Client: A histidine near the amino terminus marks one end of this site on the hydrogenase maturation factor HypA from Bacteroidota.

The target sequence is: MHELSLAMNIVEIVREEADKIGRCAVKRIDLEIGGHSGVVMEALTFAMDEAIKGTPLAEAKINYHWVEAVAACQECCQEFKPTEFDHICPHCNSMQTYLIHGKELKVKSVELEEL

The starting minibinder is: QPPRLSPRHAELLLRYLRRRNGGSGRFILPLPIELAYNYEDDRWYPANDYSDYRRLMREIERLLEQYEGDLSDEEFDRLVDELDRIFDRFRREQ

Modelled complex:
């Protein structure tokens, strides 16, 4: 629900890291967002577009990489796609399961161009 | 947070990056920074402590400190090989 503050933090982090190198413009920001991260993608997309306005990042392209949720069973060791309601391994009915992927919320990389 | 590179170190790093991108001034900086929300102060913070990225930047800076003055082509080629090893190790650890 706080996609604007998330976007503002991402912009701040990217600006700071680019400034450490100096003499570069940010051309692209690569984000990795998991399906169980709690982020509403439409809200984040809007927030990022607003957050870059009036900054040196105003011309940057934002790439969003969606990460599908994947769980693993601790009993039978098989992987499965969890649903919002299903925390049980579909192969052995164990409740001893955990997410492997799906909670990602990160800046993966940026593309810089020397000025 | 690691300090800003000196102008000379920044120039050497940018020269390396140009070499690796076919003379282009365009390059990719890996920034695997994960974010988490703190409900106590209503803010987003890095979930990790930047340790892998900070380690990468410190290794780069330490290496660049070993190269003084104007570099010959041979010296720069050695620097390129060493930087390649640092970035390759970082990518494998991600």
């Amino acid at each position: 629900m706080h996609e604007l503050s998330l976007a503002m933090n991402i912009v701040e982090i990217v600006r700071e890291e680019a400034d450490k190198i100096g003499r570069c413009a940010v051309k692209r920001i690569d984000l990795e967002i998991g399906g169980h991260s709690g982020v509403v993608m439409e809200a984040l997309t809007f927030a990022m577009d607003e957050a870059i306005k009036g900054t040196p990042l105003a011309e940057a392209k934002i790439n969003y990489h969606w990460v599908e949720a994947v769980a693993a069973c601790q009993e039978c060791c098989q992987e499965f796609k969890p649903t919002e309601f299903d925390h049980i391994c579909p192969h052995c009915n164990s409740m001893q399961t955990y997410l492997i992927h799906g909670k990602e919320l990160k800046v993966k990389s940026v593309e810089l161009e020397e000025l | 947070q690691p300090p800003r590179l000196s102008p000379r170190h920044a120039e050497l790093l940018l020269r390396y990056l140009r070499r690796r991108n076919g003379g282009s001034g365009r390059f990719i900086l890996p920034l695997p920074i994960e974010l988490a929300y703190n409900y106590e102060d209503d803010r987003w913070y890095p979930a990790n402590d930047y340790s892998d990225y900070r380690r990468l930047m410190r290794e780069i800076e330490r290496l660049l400190e070993q190269y003084e003055g104007d570099l010959s082509d041979e010296e720069f080629d050695r620097l390129v090989d060493e930087l390649d090893r640092i970035f390759d190790r970082f990518r494998r650890e991600q």

How do they fit together?

Consultant: Binder strands pair with the target strand running from Leu105 to Glu114, while other binder residues meet the target helix from His2 to Ile21. All structures and outcomes here are computed predictions about the interface, not measurements.

Client: Take L5E+E11D+L31N. Binder Leu5 bonds to target Lys20 through the backbone, Glu11 grazes target Arg23, and Leu31 lies against target Glu17, Val107 and Val110.

Consultant: Predicted affinity falls sharply, and no reliable complex emerges. Putting a polar amide against the target's valines may contribute, but the replacements cannot be separated.

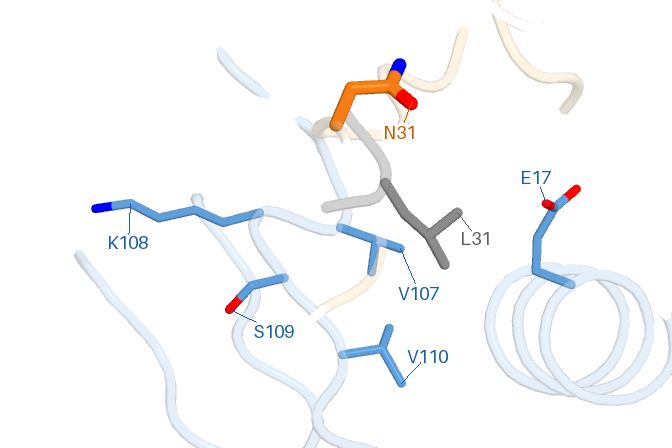
L31N near target Glu17, Val107 and Val110, with the old side chain gray, the new one orange and target residues blue. In every panel, a dashed line is a polar contact in that particular model; a bond that most other predictions lack is treated as absent in the text.

Client: What about L14V? Leu14, in the binder's first helix, touches target Ile21.

Consultant: It ranks about the same, so the start remains the incumbent. Valine contacts target Glu114 instead, and binder Arg26 gains a salt bridge to target Glu113, perhaps an even trade.

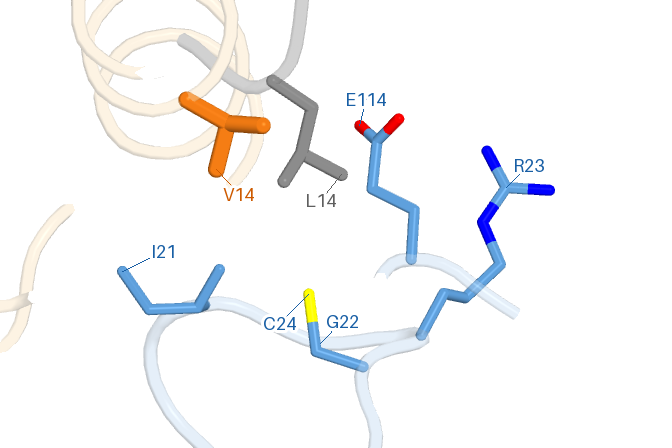
L14V beside target Ile21 and Glu114.

Client: And P2N+L29R+L31I? Binder Pro2 brushes target Lys20, Leu29 sits among target Ile21, Val110 and Leu112, and Leu31 covers the target's valines.

Consultant: This ranks far worse, with no dependable binding mode. Arginine's charge probably suits that hydrophobic patch poorly, though position 31 also changes shape.

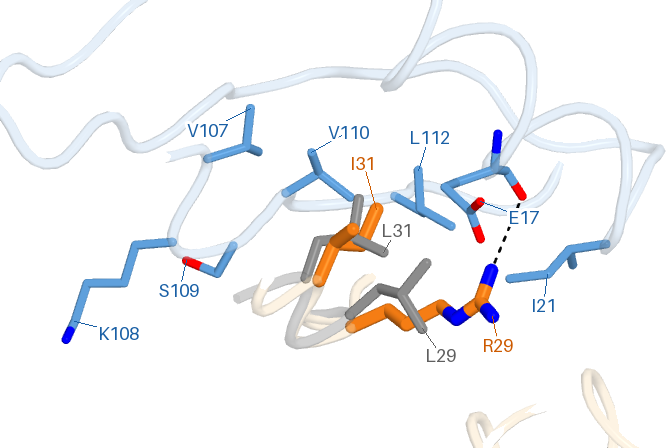
L29R and L31I among target Ile21, Val107, Val110 and Leu112.

Client: How does L14F fare, again replacing the leucine against target Ile21?

Consultant: Predicted affinity increases, and this becomes the incumbent. Phe14 keeps Ile21 and reaches target Arg23, Cys24 and Glu114, although binder Phe27 loses Cys24. The broader ring seems to bridge the end of the target helix and the strand.

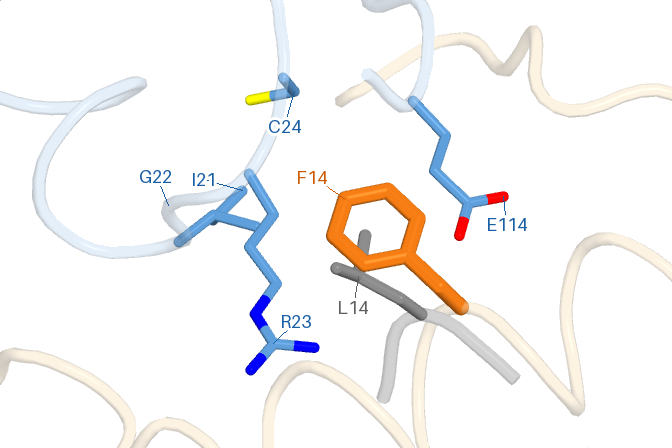
L14F with target Ile21, Arg23, Cys24 and Glu114.

Client: Then L5N, in the binder loop whose backbone bonds to target Lys20?

Consultant: The ranking hardly moves, and Leu5 stays. Asparagine adds a hydrogen bond to the Lys20 backbone and touches target Ile21, while binder Arg4 pairs with target Asp19. The cost of taking polar groups out of water may cancel those gains.

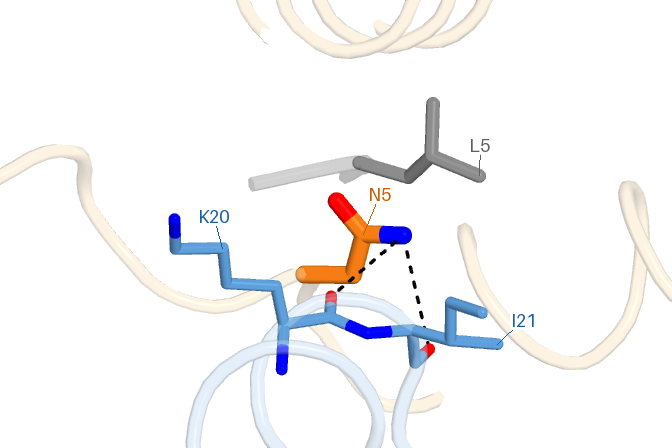
L5N next to target Lys20 and Ile21.

Client: Consider R4L+L29K+P30V+L35E. Binder Arg4 contacts target Asp19 and Lys20, Leu29 occupies the hydrophobic patch, Pro30 skims target Lys108 and Ser109, and Leu35 rests on target Ile10.

Consultant: Predicted affinity decreases greatly, leaving the binder's placement uncertain. Charges at two hydrophobic contacts, 29 and 35, are a plausible cause.

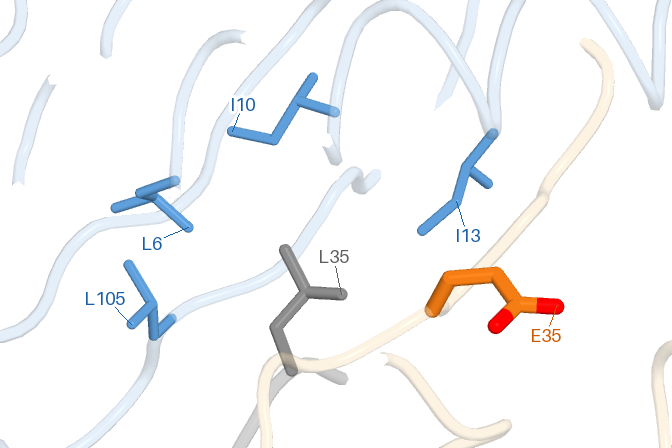
L35E, overlaid on the earlier design's pose, near target Leu6, Ile10 and Ile13.

Client: What of F14H+R26K+D42S? Binder Phe14 spans target Ile21 and Glu114, Arg26 forms a salt bridge with target Glu111, and Asp42 hydrogen-bonds to target His2.

Consultant: Predicted affinity holds steady, and the incumbent stays. His14 bonds to target Glu114 and the backbone of Ile21 and Gly22, and binder Glu11 pairs with target Arg23. Lys26 and Ser42 lose the Glu111 and His2 links, so gains may offset losses.

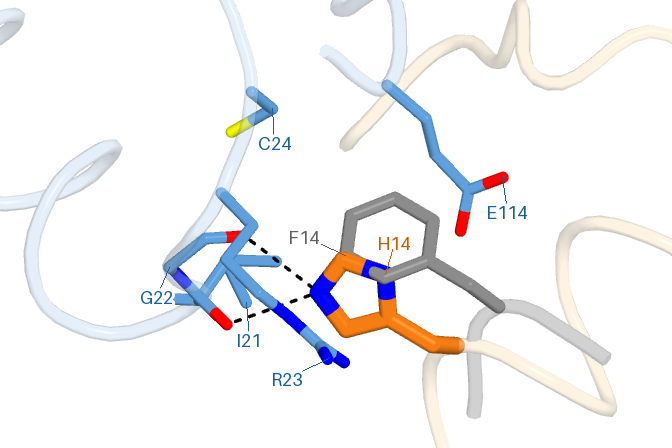
F14H beside target Ile21, Gly22, Arg23 and Glu114.

Client: And R18M+E34V+Y37L? Binder Arg18 pairs with target Glu114, Glu34 leans on target Lys106, and Tyr37 both covers and hydrogen-bonds to target His2.

Consultant: The variant ranks far worse and has no trustworthy docked structure. Removing polar partners at both ends of the site may explain it, but no single replacement can be blamed.

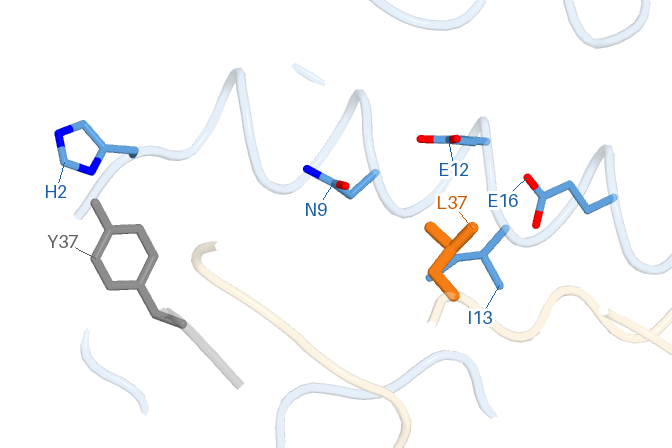
Y37L, overlaid on the earlier design's pose, with target His2 and Asn9.

Client: Next is L29F+P32G+Y37W+W44Y. Binder Leu29 sits in the hydrophobic patch, Pro32 just reaches target Val107 and Lys108, Tyr37 meets target His2, and Trp44 covers target Ser5, Leu6, Asn9 and Leu105.

Consultant: Predicted affinity rises greatly, and all four carry forward. Gly32 makes backbone hydrogen bonds with target Val107 and Lys108. Glycine has the amide hydrogen that proline lacks, which may improve strand pairing. Phe29 contacts target Ile21 and Leu112, Trp37 rests on His2, and Tyr44 keeps its predecessor's partners while adding His2 and a backbone bond to Asn9. The credit belongs to the set.

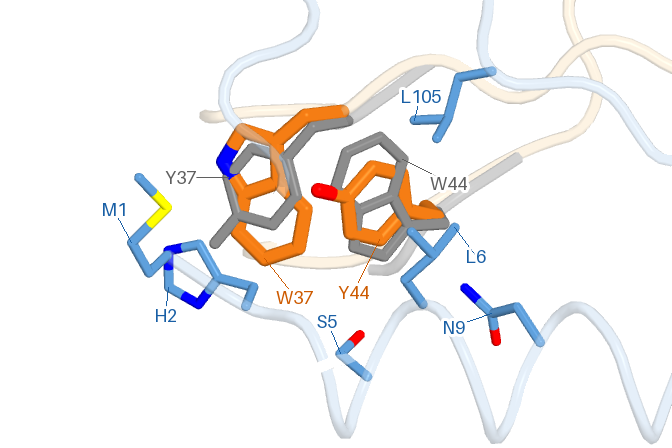
W44Y and Y37W near target His2, Ser5, Leu6, Asn9 and Leu105.

Client: What happens with L5F+F14A+I28T+W37Y? Binder Leu5 and Phe14 both touch target Ile21, Ile28 lies on target Glu111, and Trp37 on target His2.

Consultant: It ranks worse. Thr28 hydrogen-bonds to target Arg28 and Tyr37 retains His2, but Phe5 and Ala14 scarcely reach the target. Lost packing at the end of the target helix is the likely cost.

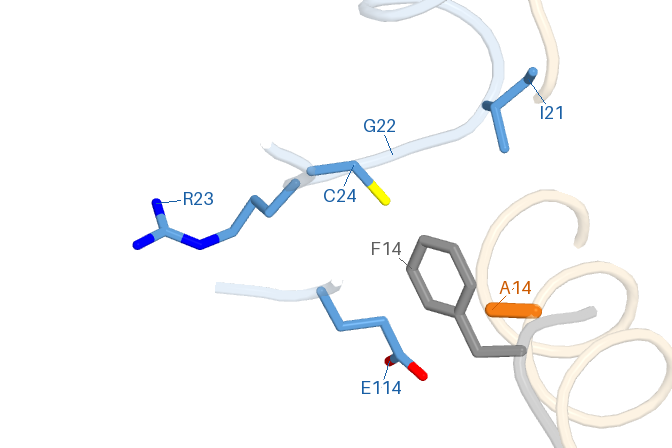
F14A with target Ile21, Arg23, Cys24 and Glu114.

Client: And P3V+G25N+I28T+F90Y? Binder Pro3 grazes target Lys20, Gly25 shares a backbone bond with target Glu114, Ile28 touches target Glu111, and Phe90 has no stable partner on the target.

Consultant: Predicted affinity is essentially unchanged, so none is kept. Asn25 preserves the backbone bond and Thr28 again finds target Arg28, apparently a fair exchange for the Glu111 contact.

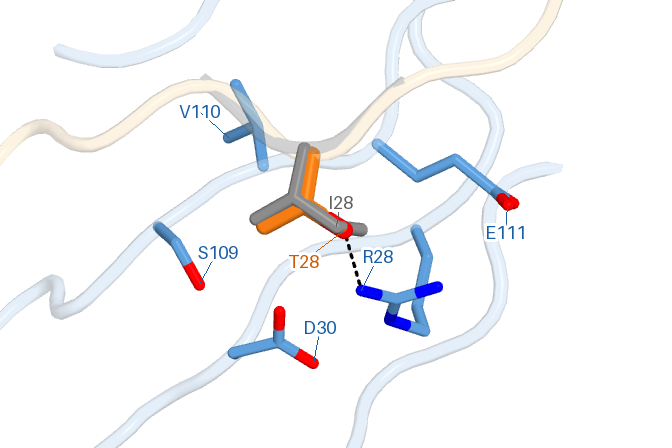
I28T near target Arg28 and Glu111.

Client: How about L13F+F14K+F29A+L35Q? Binder Leu13 brushes target Ile21, Phe14 and Phe29 press against it, and Leu35 meets target Leu6, Ile10 and Ile13.

Consultant: There is a large fall in predicted affinity. Lys14 bonds to the backbone of target Gly22, Ala29 keeps only its backbone bond, and Gln35 gives up Ile10 and Ile13 while bonding to target Asn9. The new polar contacts apparently cannot replace the hydrophobic ones.

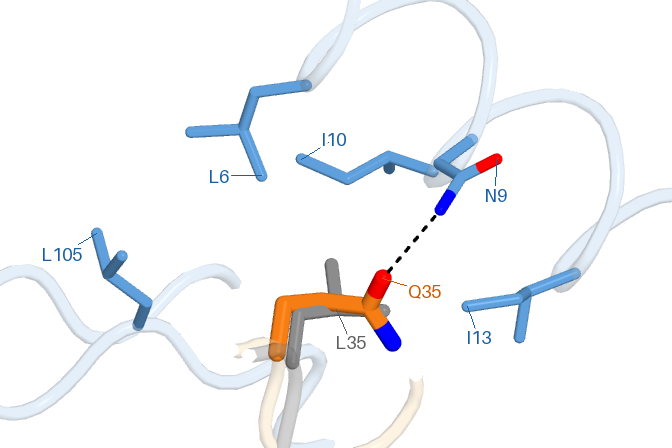
L35Q among target Leu6, Asn9, Ile10, Ile13 and Leu105.

Client: Take A10S+G25N+E34D. Binder Ala10 lightly touches target Ile21 and Arg23, Gly25 bonds to target Glu114, and Glu34 now only skims target Lys106 and its neighbours.

Consultant: This ranks better and becomes the incumbent. Ser10 hydrogen-bonds to the backbone of target Ile21 and Gly22, and Asp34 forms a salt bridge with Lys106. Asn25 keeps the existing backbone bond, so the other two look likelier contributors, though neither is isolated.

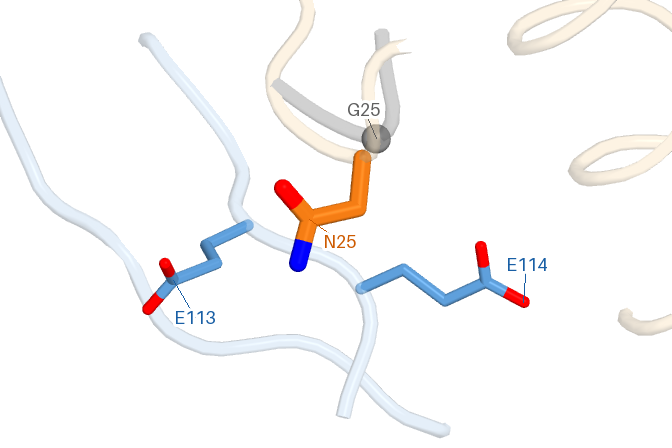
G25N beside target Glu113 and Glu114.

Client: What about P2D+N38S+R43G+R62D? Binder Pro2 contacts target Glu17 and Lys20, and Arg43 bonds to target Asn9 and Glu12. Binder Asn38 and Arg62 make no lasting target contact.

Consultant: It ranks level with the incumbent, which stays. Asp2 touches Lys20 and Gly43 loses the arginine's bonds, while binder Asn48 picks up Asn9. Those bonds seem dispensable or compensated.

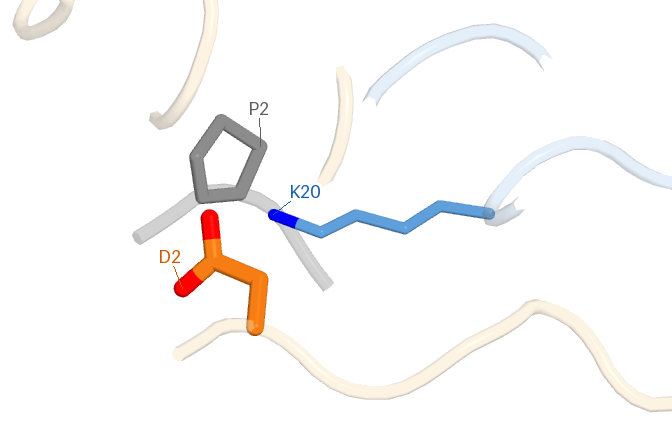
P2D near target Lys20, with the old binder overlaid on the new pose.

Client: And L5F+F14W+Y44F? Binder Leu5 bonds to target Lys20, Phe14 touches target Ile21, Arg23, Cys24 and Glu114, and Tyr44 covers target Ser5, Leu6, Asn9 and Leu105.

Consultant: Predicted affinity decreases. Trp14 trades Ile21 and Arg23 for target Leu112 and Glu113, Phe44 keeps only Leu6 and Asn9, and the binder's amino terminus loses hydrogen bonds. Tryptophan may be too bulky here, though the other replacements could matter as much.

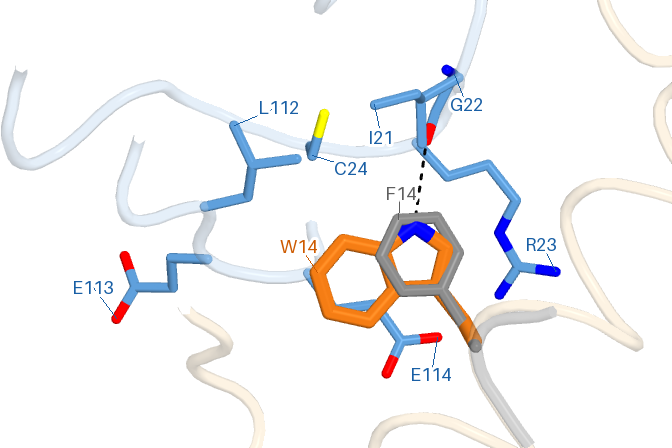
F14W with target Ile21, Cys24, Leu112 and Glu114.

Client: Then N25Y+F27L+P30E? Binder Asn25 and Phe27 make backbone bonds to target Glu114 and Leu112 respectively, Phe27 also leans on Glu114, and Pro30 skims target Lys108 and Ser109.

Consultant: It ranks far worse. Tyr25 loses the backbone bond, Leu27 keeps only its own, and Glu30 remains peripheral. Glycine and asparagine readily adopt turn conformations that tyrosine disfavors, so the end of the strand pairing may be fraying.

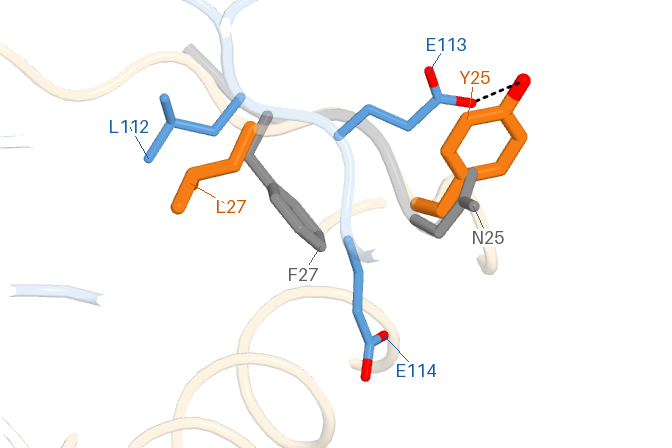
F27L and N25Y along target Leu112, Glu113 and Glu114.

Client: What does F29M do alone? The binder's ring sits against target Ile21 and Leu112.

Consultant: Predicted affinity falls. Methionine keeps the same partners, so the local contacts don't explain it, although some are lost elsewhere, including binder Leu35 with target Ile13. A rigid ring may fill the patch better than a flexible chain.

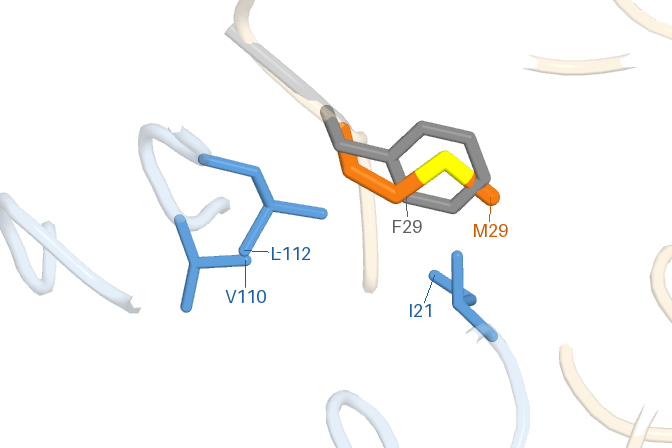
F29M among target Ile21, Val110 and Leu112.

Client: And L5F+D34L+D42E+Q94K? Binder Leu5 bonds to target Lys20 and Asp34 pairs with target Lys106, while binder Asp42 and Gln94 graze target Ser5 and Lys106 respectively.

Consultant: Predicted affinity decreases steeply, with no convincing complex. Leucine cannot keep the salt bridge, which may contribute. Phe5 is also suspect, since every variant carrying it ranks worse, but it never appears alone.

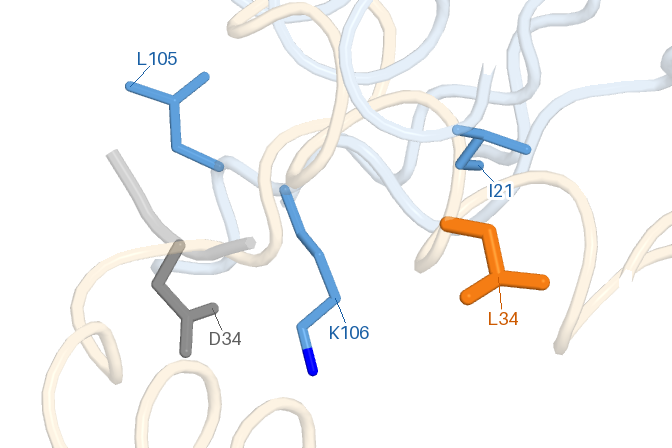
D34L, overlaid on the earlier design's pose, with target Leu105 and Lys106.

Client: How about F27V, where the binder's ring touches target Glu114 and its backbone pairs with target Leu112?

Consultant: The ranking is much the same, and Phe27 stays. Valine loses the Glu114 contact but keeps the backbone bond, while binder Phe14 reaches Leu112. The backbone seems to matter more here than the ring.

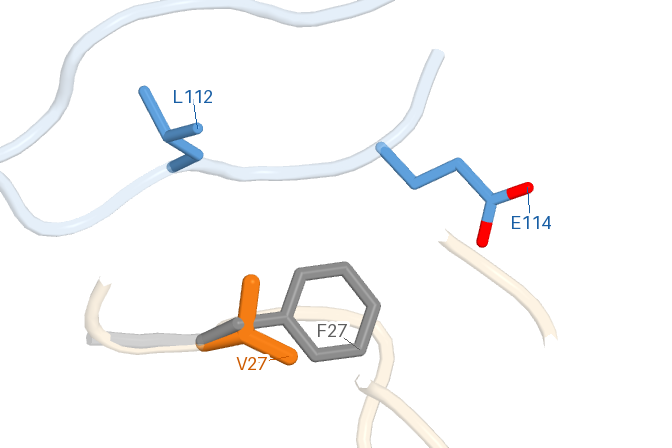
F27V beside target Leu112 and Glu114.

Client: Which design comes out best overall?

Consultant: The one combining L14F, L29F+P32G+Y37W+W44Y and A10S+G25N+E34D. It ranks far better than the start, and its interface is predicted with confidence.

Its sequence is: QPPRLSPRHSELLFRYLRRRNGGSNRFIFPLGIDLAWNYEDDRYYPANDYSDYRRLMREIERLLEQYEGDLSDEEFDRLVDELDRIFDRFRREQ

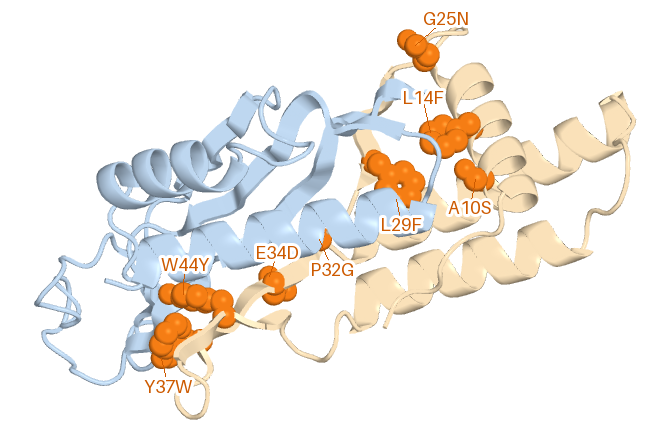
The whole final complex, with the target pale blue, the binder pale orange and side chains that differ from the start as orange spheres.

Client: So what does this target want from a binder?

Consultant: The predictions favor backbone pairing between binder positions 25 to 35 and the target strand from Leu105 to Glu114, with glycine or asparagine at 25. Along it they favor hydrophobic side chains: Phe29 against target Ile21 and Leu112, Leu31 on target Val107 and Val110, and Leu35 against target Leu6, Ile10 and Ile13. A medium-sized ring suits binder position 14. Phe14 and Phe29 have the clearest support, from single replacements.

Other features are favored only as parts of combinations: binder Gly32 in the paired strand, Trp37 and Tyr44 around target His2 and Asn9, Ser10 at the end of the target helix, and Asp34 opposite target Lys106.

Also from combined replacements, the predictions disfavor charged or polar side chains at binder positions 29, 31 and 35, alanine, lysine or tryptophan at 14, tyrosine at 25, phenylalanine at 5, and hydrophobic residues at 34. Extra polar contacts alone do not reliably raise predicted affinity.